This site on the endoribonuclease YbeY poses a mixed chemical problem. One stretch of target loop is rich in phenylalanine and leucine, which favor nonpolar company. Nearby lie carboxylates, histidines, tyrosines and backbone groups, which need polar partners in exchange for the water they lose on binding.

Target sequence: MKTQINFLNTTKYKFRYLKTFELILNTVEKEEKFKKPLTLDLTLIDDVQMRQYYLEYKGKDKTTDILSFPFTNSFSTSFLKQKFLGEILISYQKVQQQAKEYRHSITREFCYLFTHGIYHLLGFDHMTKEEENIMNQKVDKIMKLLQIER

Starting design: EREREREERERRAAREFIMKIILILLQFLTRLEENGDDDGDDDEIKRLVQDVRQKIREVNRQFVVELERVRR

The 72-residue binder began with its first helix against target F71, F75, F79 and L80. Its second helix reached target D41, Y57, F69 and E87, and its C-terminal tail extended to target H116, H120 and D125. All structures and binding outcomes here are predictions, with no experimental measurements behind them.

## Variant 1: M19L, R71Q

The prediction for M19L with R71Q placed it below the starting design, which was kept. In the first helix, leucine touched target F71 and F75 as methionine had. In the tail, R71 had formed a salt bridge with target D125, rested against H120 and shared a backbone hydrogen bond with S68. Neutral glutamine only grazed target Y112 and E132, and the binder shifted. The lost tail contacts seemed the likelier cause, though neither mutation was tested alone.

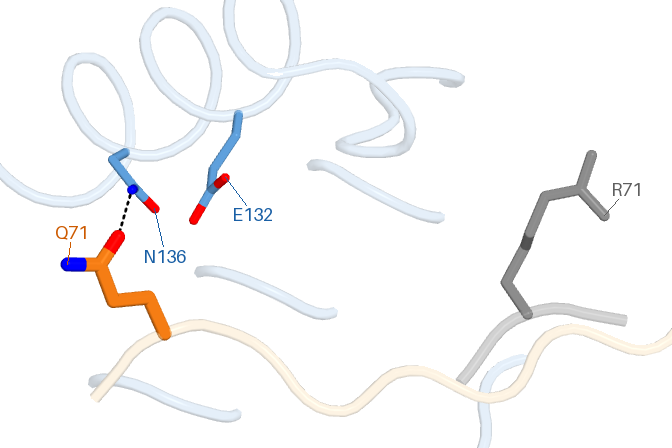
R71Q near target E132 and N136, with the old binder overlaid on the new pose, the old side chain gray, the new one orange and target residues blue. These views use one predicted model apiece and draw its polar contacts as dashes; only those that persist from model to model count as bonds in the text.

## Variant 2: E16D, L32I, E68A

With E16D, L32I and E68A, the binder was predicted to hold the target more firmly, and all three were carried forward. The shorter aspartate in the first helix kept a hydrogen bond to target S74 and contact with F75, but no longer reached N73. Positions 32 and 68 had no lasting target contact before or after. Binder I22 and L26 picked up target F71 and F84, respectively, while binder R53 lost its salt bridge to target D41. Extra nonpolar contact may have helped, but these mixed changes did not clearly explain the gain.

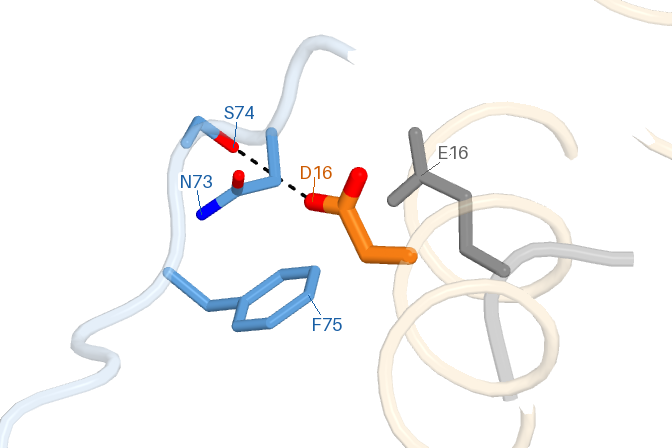
E16D beside target N73, S74 and F75.

## Variant 3: L26W, R61N

The L26W, R61N variant was predicted to bind far less avidly than the best design so far and was discarded. It yielded no reliable pose. In the second helix, R61 had lain against target Y57 and F69, hydrogen-bonded to Y57 and paired with E87. Asparagine lacks both the reach and the charge for that combination. Tryptophan might also have crowded the spot where L26 had met target F84.

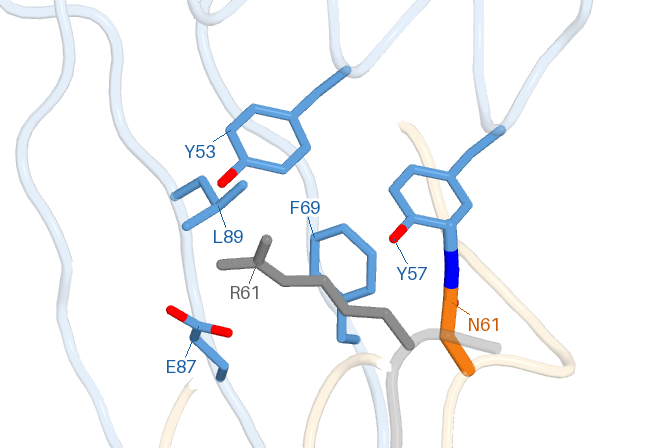
R61N with target Y53, Y57, F69, E87 and L89.

## Variant 4: D16I, R61M, R72T

Between D16I, R61M, R72T and the best design so far, predicted binding strongly favored the existing design. No placement of the variant could be trusted. Methionine offers a long nonpolar chain like the stem of arginine, but no charge for target E87. Isoleucine could not repeat the side-chain hydrogen bond of D16 to target S74, and threonine shortened the terminal residue, which had hydrogen-bonded to target T64. Any of these could have contributed.

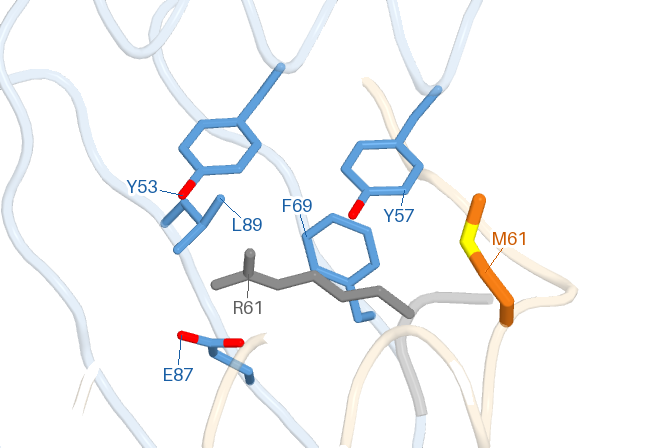
R61M with target Y53, Y57, F69, E87 and L89.

## Variant 5: T30Q, V64N

The T30Q, V64N variant was predicted to bind better and became the best design so far. In the first helix, T30 had only brushed target M1 and Q4. The longer glutamine hydrogen-bonded to the backbone of target F79 and K81 and lay against L80 and K81. In the second helix, V64 had touched target F69 and P70. Asparagine kept the F69 contact and added a hydrogen bond to the P70 backbone. Both amides thus found backbone partners, a plausible source of the gain, although their shares could not be separated.

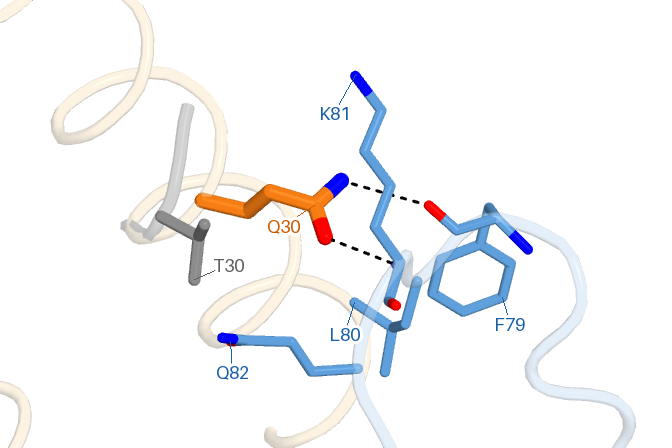
T30Q with target F79, L80, K81 and Q82, the old binder overlaid on the new pose.

## Variant 6: M19L, F63K, V65I

Carrying M19L, F63K and V65I, the design was predicted to be a weaker binder and was set aside. L19 retained target F71 and F75 but lost N73. In the second helix, K63 hydrogen-bonded to the target T72 backbone, where phenylalanine had made no stable contact, and I65 touched target Y57 as valine had. Binder I22 and L26 both left target F71, so poorer nonpolar packing may have outweighed the added hydrogen bonds.

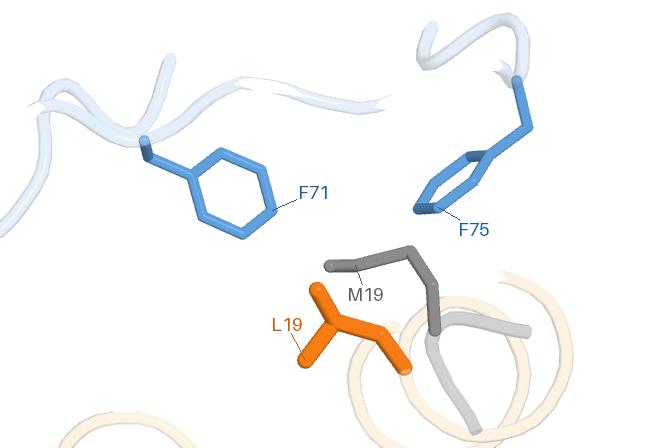
M19L with target F71 and F75, the old binder overlaid on the new pose.

## Variant 7: F17L, I24T

The prediction put F17L with I24T far below the best design so far, and neither was kept. Neither first-helix position had been in steady contact with the target, and afterward T24 merely skimmed target F79. Binder I22 and L26 lost target F71, and binder Q27 lost target F79. Smaller side chains might have loosened the binder's own packing, but the direct contacts did not account for so large a drop.

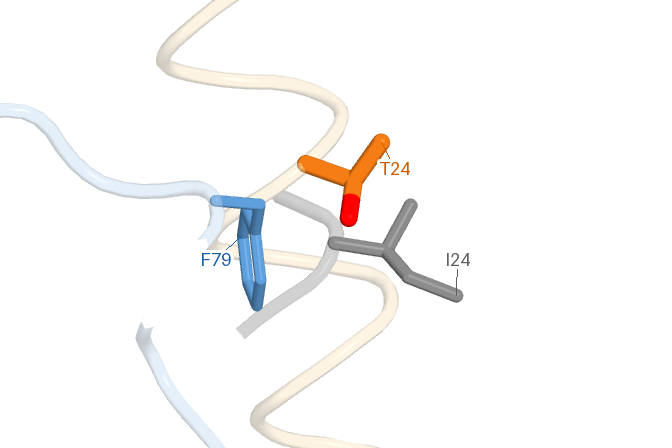
I24T beside target F79.

## Variant 8: R61Y, R69Y

With R61Y and R69Y, the binder was modelled as holding the target much less firmly, and the pair was dropped. The pose was too uncertain to interpret. R69, in the tail, had only fleetingly touched the target, making position 61 the stronger suspect. Tyrosine could in principle stack against target Y57 and F69, but could not form the salt bridge to E87.

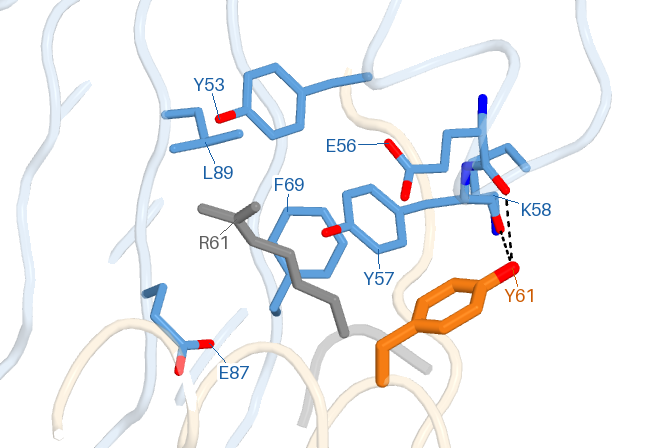
R61Y with target Y53, E56, Y57, K58, F69, E87 and L89.

## Variant 9: Q27M, R53H

The Q27M, R53H variant was expected to bind far less avidly than the best design so far and was rejected. M27 touched target F79 as glutamine had. In the second helix, R53 had a salt bridge to target D41 in the current design. Histidine, shorter and mostly neutral, kept only the contact with target N6. The binder moved, and its Q30 lost the hydrogen bond to target K81. Removing the charge pair may have unsettled the whole arrangement.

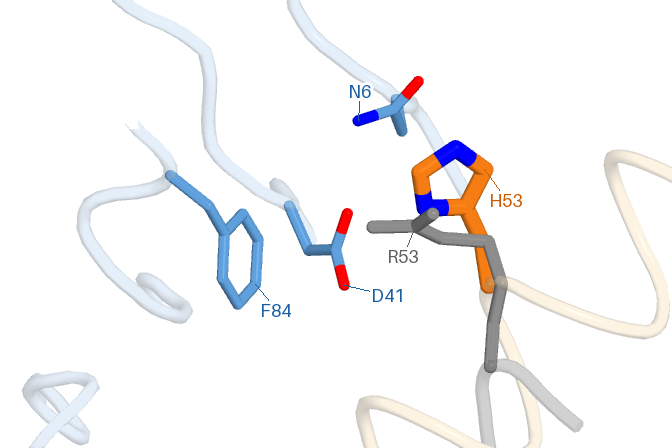
R53H with target N6, D41 and F84.

## Variant 10: F17L, K20F, V65I

For F17L, K20F and V65I, the computed advantage stayed with the best design so far. L17 gained contact with target F75, F20 touched that ring as lysine had, and I65 met target E56 as well as Y57. However, the pose changed: binder I22 left target F71, and binder L23 left target F75 and F79. The new nonpolar contacts apparently did not make up for those displaced.

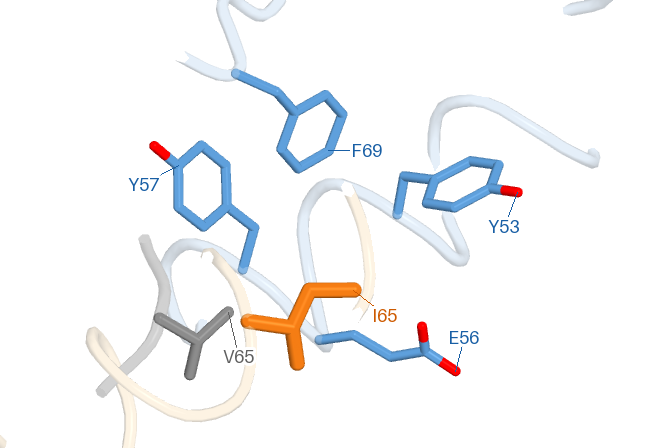
V65I with target Y53, E56, Y57 and F69.

## Variant 11: Q30M, R72D

The Q30M, R72D variant was dropped, with much worse predicted binding. Methionine lacked the amide that had bonded to the backbone of target F79 and K81, and only grazed target M1. R72 had formed a salt bridge with target D65, a hydrogen bond to T64 and, through its own backbone, hydrogen bonds to H116 and H120. Aspartate kept none of these, perhaps because target D65 repelled it. Two polar anchors disappeared together, so neither could take all the blame.

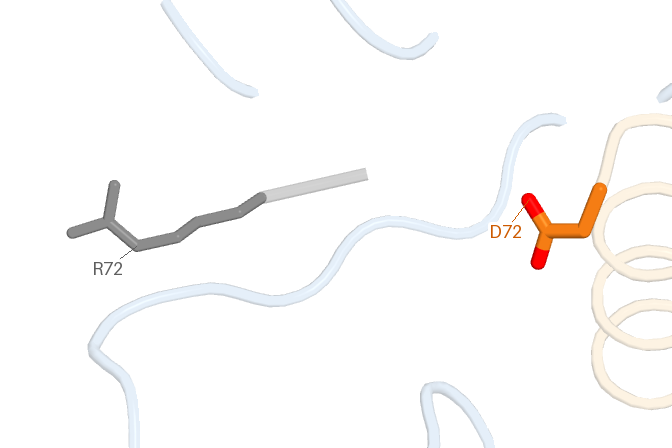
R72D, with the old binder overlaid on the new pose and no target residue near enough to draw.

## Variant 12: R31E, V52L, V70A

Carrying R31E, V52L and V70A, the binder was predicted to be weaker than the best design so far, which stayed. E31 came only marginally into contact with target K81, and position 52 remained off the interface. In the tail, V70 had nestled against target Y57, K58 and F69, with a backbone hydrogen bond to K58. Alanine lost all of this and the pose shifted, suggesting that valine's bulk had helped seat the tail.

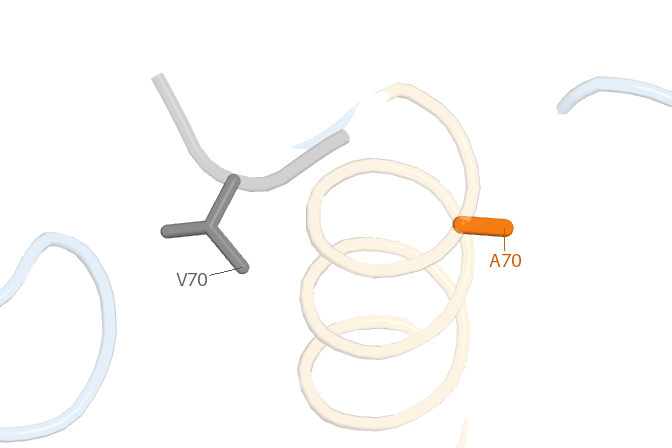
V70A, with the old binder overlaid on the new pose and no target residue near enough to draw.

## Variant 13: M19N, R53K, V65T

The prediction ranked M19N, R53K and V65T below the best design so far, and none was retained. N19 still touched target F71 and F75 and added a hydrogen bond to the T72 backbone. T65 stayed against target Y57. K53 preserved the positive charge, yet lost the salt bridge to target D41 and scarcely reached N6. Arginine's longer reach and forked tip may have been needed there.

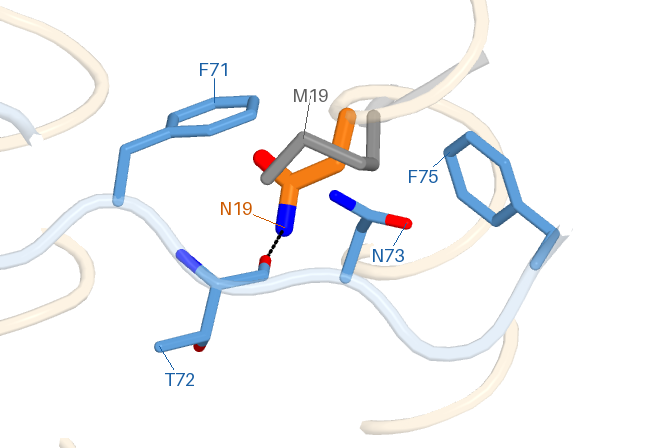
M19N with target F71, T72, N73 and F75.

## Variant 14: I22P, R69K, R71K

With I22P, R69K and R71K, the modelled hold on the target was far weaker, and the variant was discarded. The binder shifted, and none of the new residues made lasting target contact. I22 had lain against target F71, and proline, which lacks a backbone NH, may also have distorted the first helix. R69 had little contact to lose. Despite its charge, K71 kept none of arginine's contacts with target S68, H120 and D125.

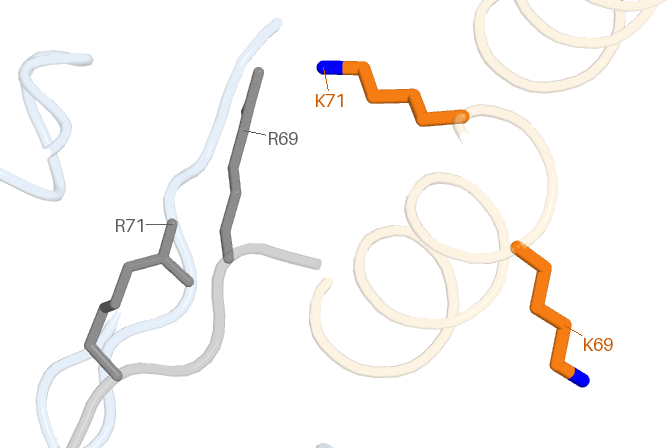
R71K and R69K, with the old binder overlaid on the new pose and no target residue near enough to draw.

## Variant 15: D16N, R61A, R71A

The D16N, R61A, R71A variant was predicted to bind much less avidly than the best design so far and was not kept. No dependable pose emerged. D16N was a modest change beside target F75. The alanines removed the side chains that had paired with target E87 and D125 and covered neighboring rings, which was the likelier explanation.

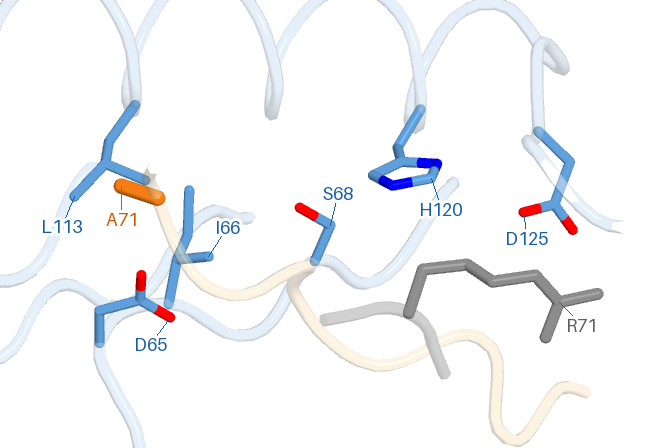
R71A with target D65, I66, S68, L113, H120 and D125, the variant overlaid on the earlier design's pose.

## Variant 16: R53K, V65S

Against R53K with V65S, the best design so far kept the advantage in predicted binding. Serine preserved valine's contact with target Y57 and added a hydrogen bond to its backbone. K53 again missed target D41, while binder Q30 and R61 lost their hydrogen bonds to target K81 and Y57, respectively. The recurrence pointed toward position 53, though lysine was never tested alone.

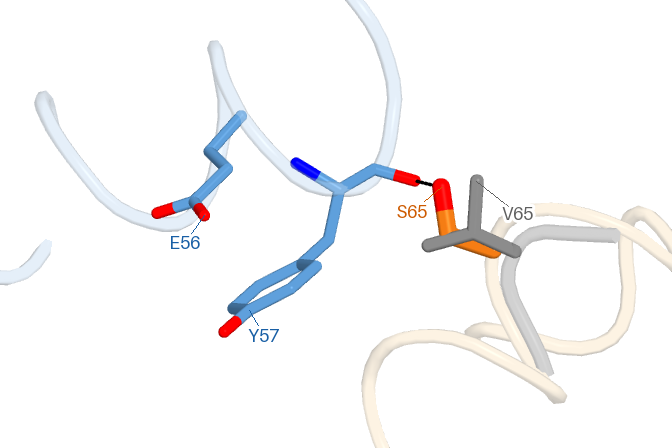
V65S beside target E56 and Y57.

## The final design

Variant 5 was the best overall, with a confidently modelled interface and far better predicted binding than the start. It carried E16D, T30Q, L32I, V64N and E68A.

Final sequence: EREREREERERRAARDFIMKIILILLQFLQRIEENGDDDGDDDEIKRLVQDVRQKIREVNRQFNVELARVRR

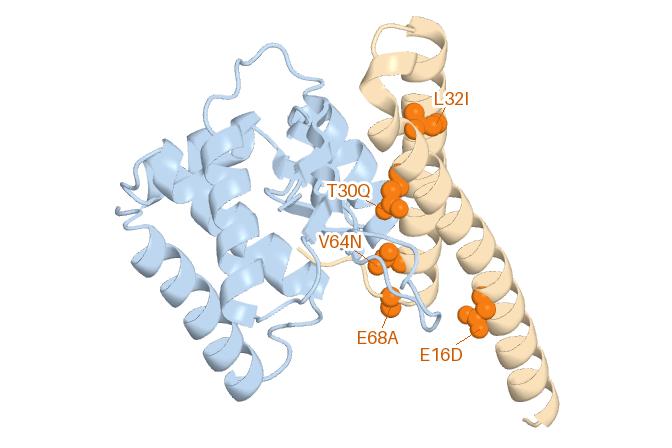
The final complex, with the target pale blue, the binder pale orange and side chains that differ from the start as orange spheres.

## What this target wants

The predictions favored arginine at binder positions 53, 61, 71 and 72, facing target D41, E87, D125 and D65, respectively. Every replacement of R61 came with an unreliable pose, and lysine did not reproduce the salt bridges at 53 or 71. Binder R57 also paired with target D41 but was never varied.

Along the target's phenylalanine-rich loop, the favored design presented nonpolar M19, I22, L23 and L26, while V70 seated its tail against target Y57 and F69. Amides at binder positions 30 and 64, along with the unvaried N60, supplied hydrogen bonds to the target backbone.

The predictions argued against shortening, neutralizing or reversing the charge of the anchoring arginines, shrinking V70, putting proline in the first helix, or treating positions such as 17 and 24 as free to change. Because mutations always came in groups, these preferences remain inferences. They favored preserving the salt bridges and nonpolar packing together, since a new contact often came with the loss of established ones.